# Reading the interface of a minibinder with a cupin

Our starting design is a 76-residue minibinder that lays its second helix across the target, while its first helix touches one edge. The target is a quercetin dioxygenase-like cupin family protein from Alphaproteobacteria, possibly just one domain of it.

Target: MTERRRVDPIAAAAGLAEMEFRELASFNEGGVGVFWSEAGGPSPWEMHPACEEMLQVLEGEIEVEILPEDGGPGEKTVVSEGEFIVIPRRCWHRQRLLKRTKELYLTPGSSEHSMEEDPRG

Starting design: QEEEEEEEVRQLIEEIREALEEVLGASGRRSRADVRGFYYRFFPLLVELLATDDSDRKEEIKKQYEALKKEWNEAQ

Predicted structure:
Amino acid sequence: MTERRRVDPIAAAAGLAEMEFRELASFNEGGVGVFWSEAGGPSPWEMHPACEEMLQVLEGEIEVEILPEDGGPGEKTVVSEGEFIVIPRRCWHRQRLLKRTKELYLTPGSSEHSMEEDPRG
Amino acid sequence: QEEEEEEEVRQLIEEIREALEEVLGASGRRSRADVRGFYYRFFPLLVELLATDDSDRKEEIKKQYEALKKEWNEAQ
């Protein structure tokens, strides 16, 4: 069948528990997935050394904070329903869900994580 | 009673930090989605536990952590 080629991410998200992540397809060295949650955050810091990540808001609204590689001030961007943001490789980032959100993500195969307030240190 | 509660909170903080490291260490053995999901669910427990002075809230976080840890252990 064609299940890995054509996917309905809204339908896939409908069956998930809160903050349950589901990978829907492999893509290059990473994958395409979904999750949903009520408003909350911030998420932990993440960074992808090899590839960009895309986050698309299927329903809801998020705030994404991106720290530039060069040590400059972080930038916060609101991503509204229907929009997506592309996060540069090697940039630490985290998100807040500003209201109940269903999110589709295209994430690289490798990730680094930090529990620190400033992950660049 | 208060000294015992303070020690329990310190132990809980360490347990949650260890759980976060354990989840990340499972990256080669568990799916990317499962690792990310559990990490996203454990992390806010630690953040709130470190931020709150409310003993009732600390006890609620402990219950939430214990349920999540059980879920993680059973998923393996």

On the binder's helix 2, R32 and R36 form salt bridges, while Y39, Y40 and F43 gather around the target's P44. On helix 1, L20 and L24 rest on the target's M115 and H113.

All structures and binding outcomes here are computed, and none has been measured. Every mutation is in the binder, and each mutant is compared with the template, the best design so far.

## The aromatic residues of helix 2

Take L20G+Y40W. L20 lies on the target's M115, and Y40 sits among the target's M19, F21, S43, P44 and E46, hydrogen-bonding to the last. Does this mutant bind less well than the starting design?

Prediction: No, it binds better, and becomes the template. G20 hardly reaches M115, but W40 keeps the E46 hydrogen bond and extends to the target's F35 and Q95. The larger ring may fill this pocket more completely, though either mutation could contribute.

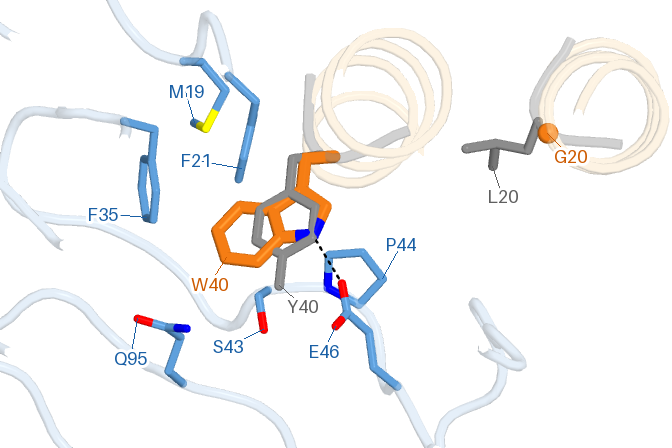
Y40W and L20G near the target's F21, F35, E46 and Q95, with old side chains in gray, new ones in orange and target residues in blue. The close-ups each come from a single predicted structure, whose polar contacts are dashed; some don't hold up in repeat predictions, and the text doesn't count them.

In G20A+F43Q, G20 only grazes the target's M115, while F43 covers the target's P42, S43, P44 and M115. Does the pair hurt or help binding?

Prediction: It hurts badly. A20 gains contact with M115, but Q43 keeps only P44 and M115. A flexible amide may cover this largely nonpolar patch less well than a flat ring.

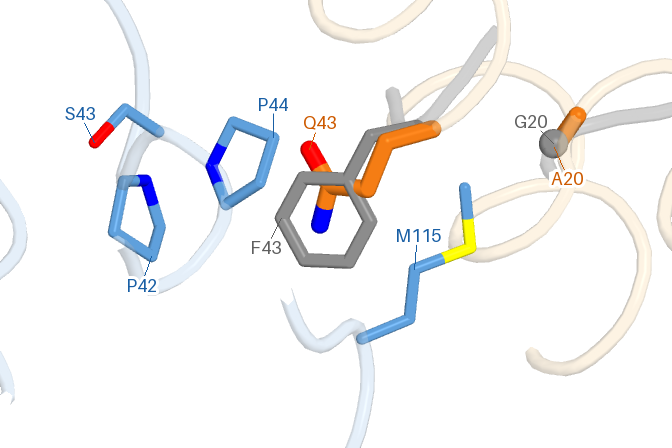
F43Q and G20A, with the target's P42, S43, P44 and M115.

## The arginines and their neighbours

R32 forms a salt bridge with the target's E23 and hydrogen-bonds to the backbone of its G30; F43 lies on the target's P42–P44 loop and M115. What happens to binding with R32I+F43H?

Prediction: It gets much weaker. H43 keeps most of the old ring's contacts, whereas I32 merely brushes the target's G109. Isoleucine can make neither of the arginine's polar interactions, so position 32 is the likelier cause.

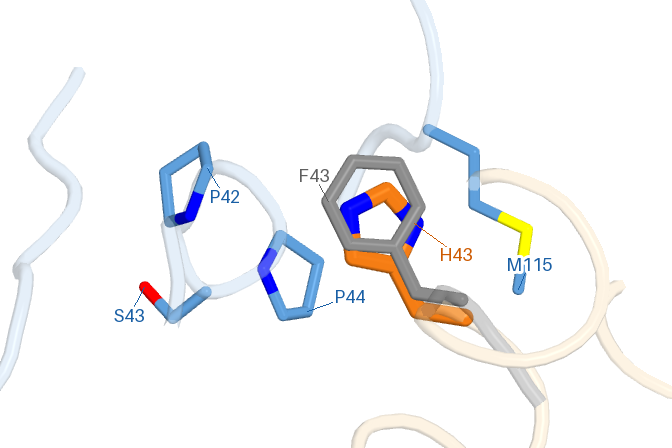
F43H beside the target's P42, S43, P44 and M115.

Consider L24Q+R32Q, which replaces the leucine on the target's H113 and the arginine paired with its E23. Does it strengthen, weaken or preserve binding?

Prediction: It weakens binding greatly. Q24 hydrogen-bonds to the backbone of H113, and Q32 to the target's P108 backbone and S111. These bonds apparently cannot make up for the lost salt bridge, the leucine's packing and the backbone hydrogen bonds that the binder's Y39 also gives up.

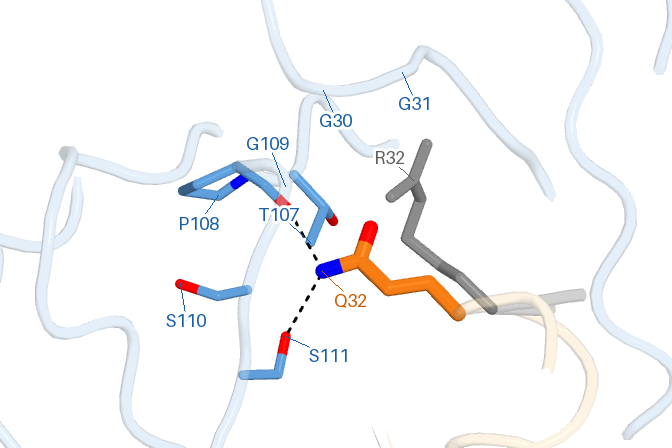
R32Q with the target's G30, P108, G109 and S111.

A33 fits against the target's F21 and R22, and F43 against its P42–P44 loop and M115. Which way does affinity move with A33K+F43M?

Prediction: Sharply downward. No reliable bound arrangement emerges, so contacts cannot explain the result. A long, positive lysine might be unwelcome beside R22, and methionine lacks the flat face of a ring.

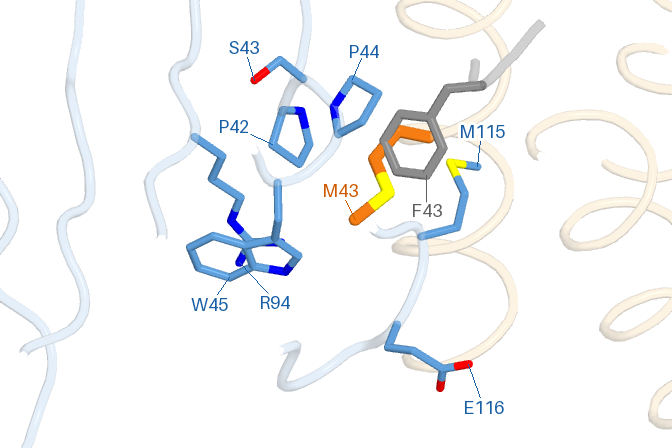
F43M with the target's P42, S43, P44 and M115.

R36 forms salt bridges with the target's E46 and E53 and hydrogen-bonds to its T107. Y39 hydrogen-bonds to the target's backbone at S114 and M115. Claim: R36Q+Y39F binds better than the template. Agree or disagree?

Prediction: Disagree; it binds far worse. Q36 still hydrogen-bonds to E46 but has no charge to offer the acidic pair. F39 keeps much of its packing but, lacking a hydroxyl, loses the backbone bonds. Both losses could matter.

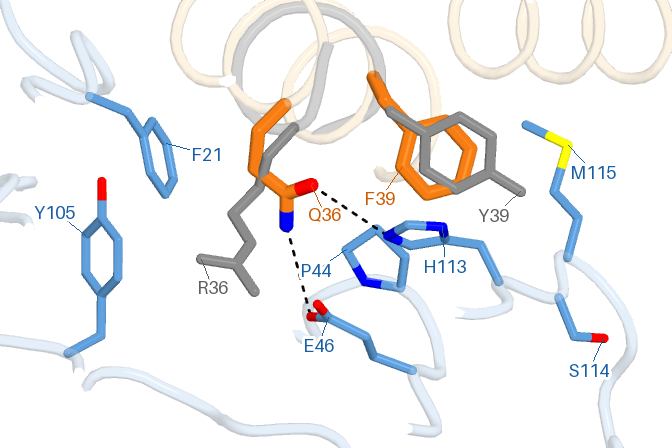
R36Q and Y39F among the target's F21, E46, H113, S114 and M115.

Now G37S+F43L. G37 lightly touches the target's M19 and F21, and F43 spans the target's P42–P44 loop and M115. Does this mutant bind less well than the template?

Prediction: Yes, much less well. S37 adds a hydrogen bond to the backbone of F21, but L43 lets go of P42 and S43. Perhaps greasiness alone is not enough at 43, or perhaps serine crowds a spot that suits glycine.

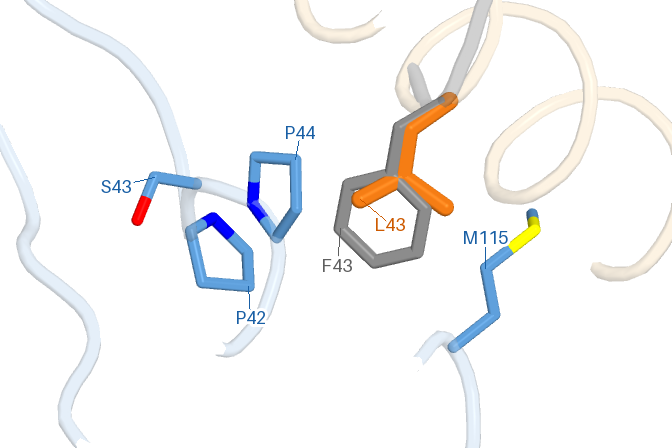
F43L against the target's P42, S43, P44 and M115.

L24H+R36V alters the leucine on the target's H113 and the arginine that reaches its E46 and E53. Does that hurt or help?

Prediction: It hurts severely, and the modelled complex is too uncertain to read. Valine is short and uncharged, so it would presumably leave both glutamates without their partner, although H24 may share the blame.

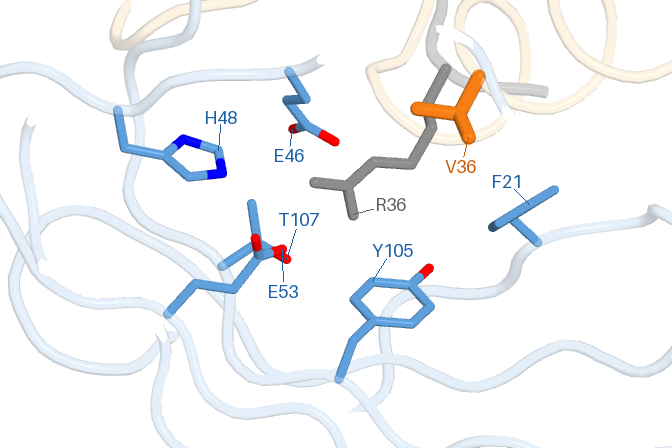
R36V with the target's F21, E46, E53, Y105 and T107.

## Around the edges of the interface

Neither G25 nor the binder's own P44 makes steady contact with the target. What happens to binding with G25A+P44A?

Prediction: It improves, and this mutant becomes the template. A25 stays clear of the target and A44 only skims the target's M19, so contacts explain little. Alanine favors a helix more than glycine or proline does, and steadier helices may be the reason.

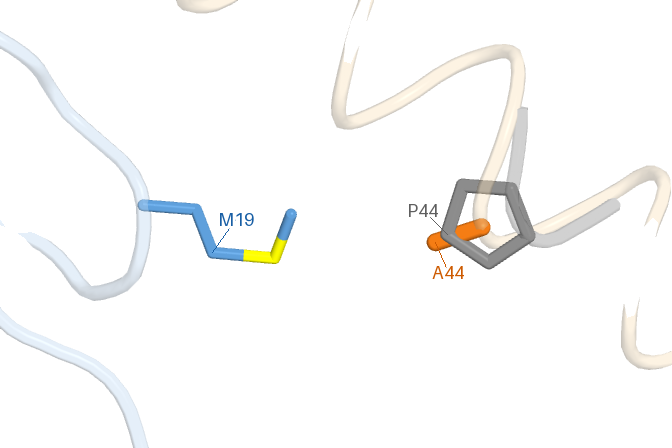
P44A near the target's M19.

R32H+F43D changes the partner of the target's E23 and the ring on its P42–P44 loop. Is binding strengthened, weakened or preserved?

Prediction: Weakened. H32 gives up the salt bridge and just grazes the target's P108, while D43 holds only P44 and M115. Histidine is probably too short and too seldom charged to replace arginine, and aspartate offers little nonpolar surface.

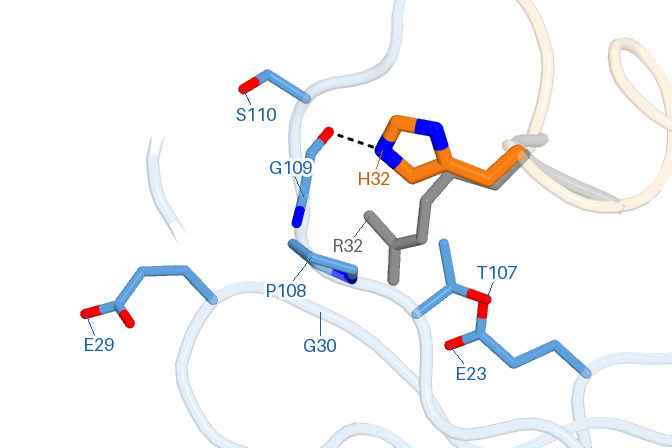
R32H with the target's E23, G30 and P108.

R17 makes a salt bridge with the target's E116, and D34 has no lasting target contact. Which direction does affinity take with R17K+D34T?

Prediction: Upward, and we carry both mutations into the template. K17 only brushes the target's M115 and E116, and T34 finds no partner. Elsewhere, the binder's A44 settles on the target's M19, V47 reaches the target's P42, and Y39 bonds to the target's S114 backbone. The effect may be indirect, and the salt bridge at 17 looks dispensable.

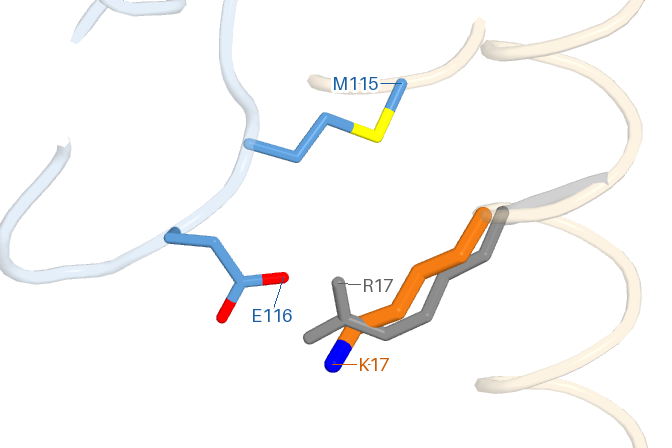
R17K beside the target's M115 and E116.

L24 rests on the target's H113, and the binder's L46 has only glancing contact with the target's M115. Claim: L24V+L46A is the better binder. Agree or disagree?

Prediction: Disagree; it is about equal, so the template stands. V24 still meets H113, and A46 drops a contact that was faint anyway. A smaller hydrophobic side chain seems sufficient at 24.

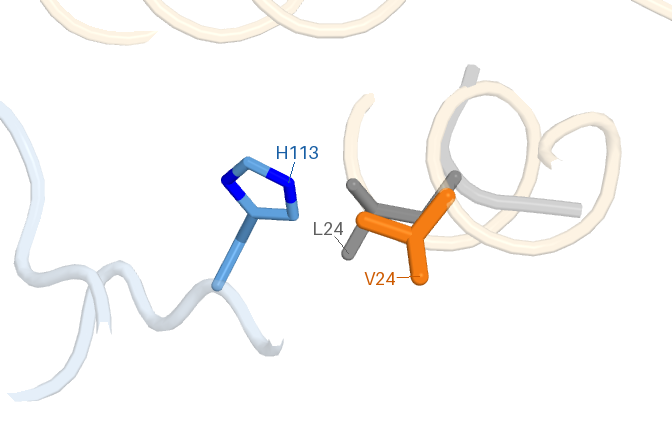
L24V against the target's H113.

## Helix 2 and its flanks

In the binder, F43 covers the target's P42–P44 loop and M115, and A44 leans on the target's M19. Does F43V+A44G bind less well than the template?

Prediction: Yes, less well. V43 touches only the target's P44, G44 leaves M19, and the binder's Y39 loses its backbone hydrogen bonds. Both side chains shrink, and glycine may also loosen the helix.

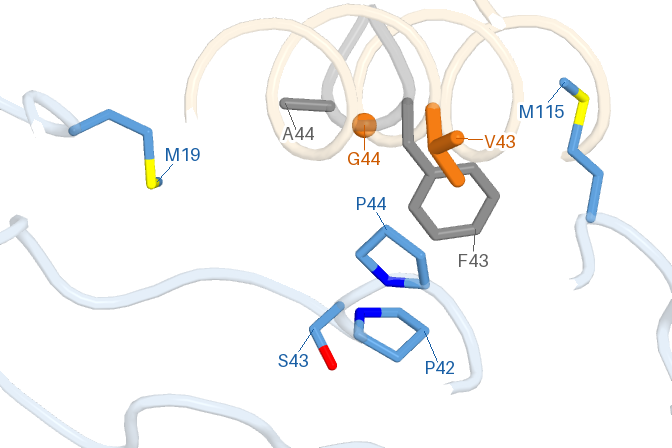
F43V and A44G with the target's M19, P42, S43, P44 and M115.

W40 occupies the pocket lined by the target's F21, F35, S43, P44 and Q95 and hydrogen-bonds to its E46; R41 lies along the target's M19. Does W40L+R41F help or hurt?

Prediction: It hurts greatly, leaving no trustworthy model of the complex. Leucine has neither tryptophan's breadth nor its hydrogen-bond donor, a plausible cause, but we cannot separate it from R41F.

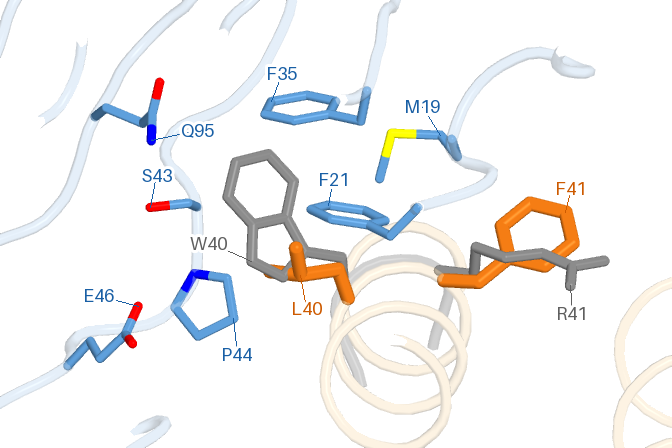
W40L and R41F with the target's M19, F21, F35, E46 and Q95.

A33K+W40Y replaces the alanine against the target's F21 and R22 and returns the pocket residue to tyrosine. What happens to binding?

Prediction: It gets far weaker. K33 touches only F21. Y40 bonds to the target's E46 but falls short of its F35 and Q95, and the binder's R36 loses its links to the target's E53 and T107. Both mutants carrying K33 fare very poorly, which hints that a bulky residue there disturbs the helix's seating, though the smaller ring may cost something too.

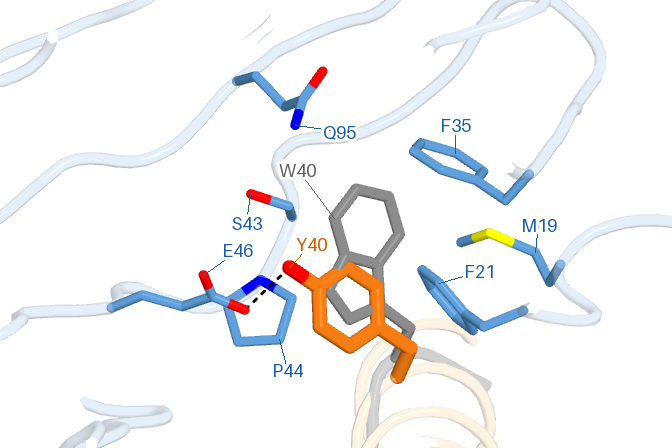
W40Y among the target's F21, F35, P44, E46 and Q95.

R36Q+F43W changes the arginine between the target's E46 and E53 and the ring on its P42–P44 loop. Does it strengthen, weaken or preserve binding?

Prediction: It weakens binding. W43 adds hydrogen bonds to the backbone of P42 and S43, but Q36 forms no salt bridge and the binder's Y39 loses its backbone bonds. Every mutant lacking R36 falls behind, suggesting that the charge matters, though it is never changed alone.

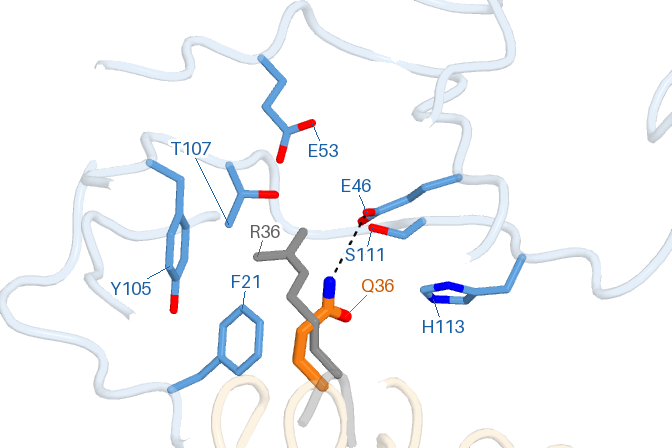
R36Q with the target's F21, E46, E53 and T107.

The binder's E4 has no steady target contact, while F43 sits on the target's P42–P44 loop and M115. Which way does affinity move with E4G+F43H?

Prediction: It stays about where it is, and we keep the template. G4 makes no contact either. H43 packs on S43, P44 and M115 and hydrogen-bonds to the backbone of P42, so another flat ring can apparently serve here. That adds to the suspicion of R32I in R32I+F43H, although the templates differ.

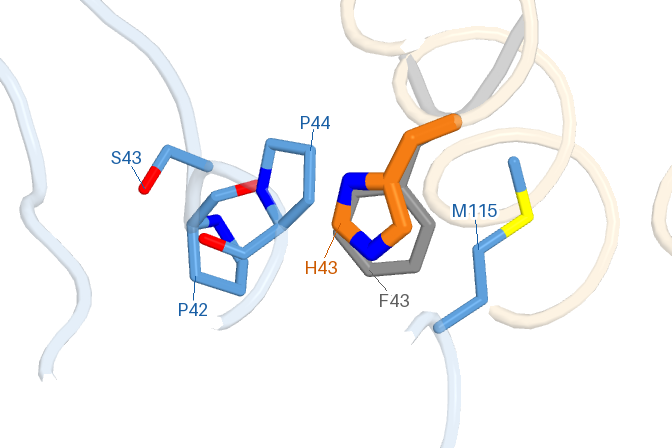
F43H with the target's P42, S43, P44 and M115.

K17 lightly touches the target's M115 and E116, and V47 sits on its P42. Claim: K17Y+V47A binds better than the template. Agree or disagree?

Prediction: Disagree; it binds worse. Y17 packs against M115, but A47 loses P42. The binder's W40 also loses its hydrogen bond to the target's E46, and A44 slips off the target's M19. Valine may help seat this stretch of helix 2, or tyrosine may nudge it out of place.

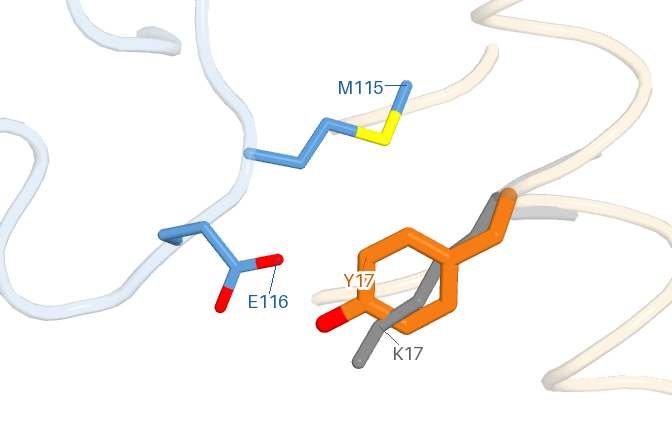
K17Y beside the target's M115 and E116.

## What this target wants

The best design carries R17K+L20G+G25A+D34T+Y40W+P44A. It has a confidently modelled interface and is predicted to bind far better than the starting design.

Final design: QEEEEEEEVRQLIEEIKEAGEEVLAASGRRSRATVRGFYWRFFALLVELLATDDSDRKEEIKKQYEALKKEWNEAQ

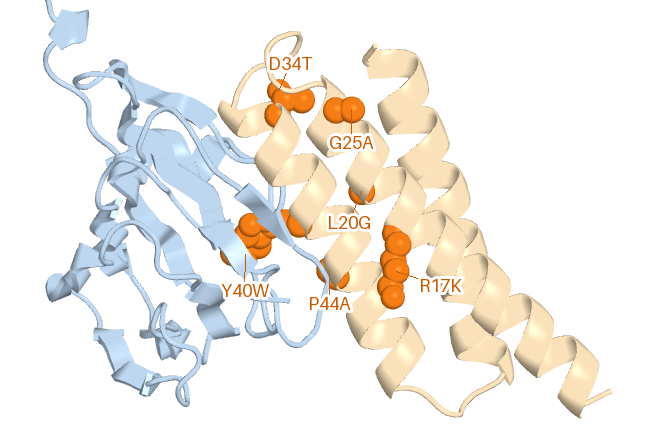
The final complex, with the target in pale blue, the binder in pale orange and side chains that differ from the start as orange spheres.

Because the mutations come in pairs, preferences at single positions are inferences. The predictions favor long, positive side chains on helix 2: R32 for the target's E23, and R36 for its E46 and E53. They also favor three aromatics: Y39 with its hydroxyl toward the target's S114–M115 backbone, W40 in the pocket by the target's F21 and F35, and a flat ring at 43, phenylalanine or histidine, on the target's P42–P44 loop.

Around that core, they favor small residues at binder positions 33 and 37, leucine or valine at 24 against the target's H113, valine at 47 against its P42, and helix-friendly alanines at 25 and 44. They argue against removing either arginine, putting lysine at 33, shrinking W40, placing a non-aromatic residue at 43, or trading an established salt bridge or packing surface in the core for a new hydrogen bond.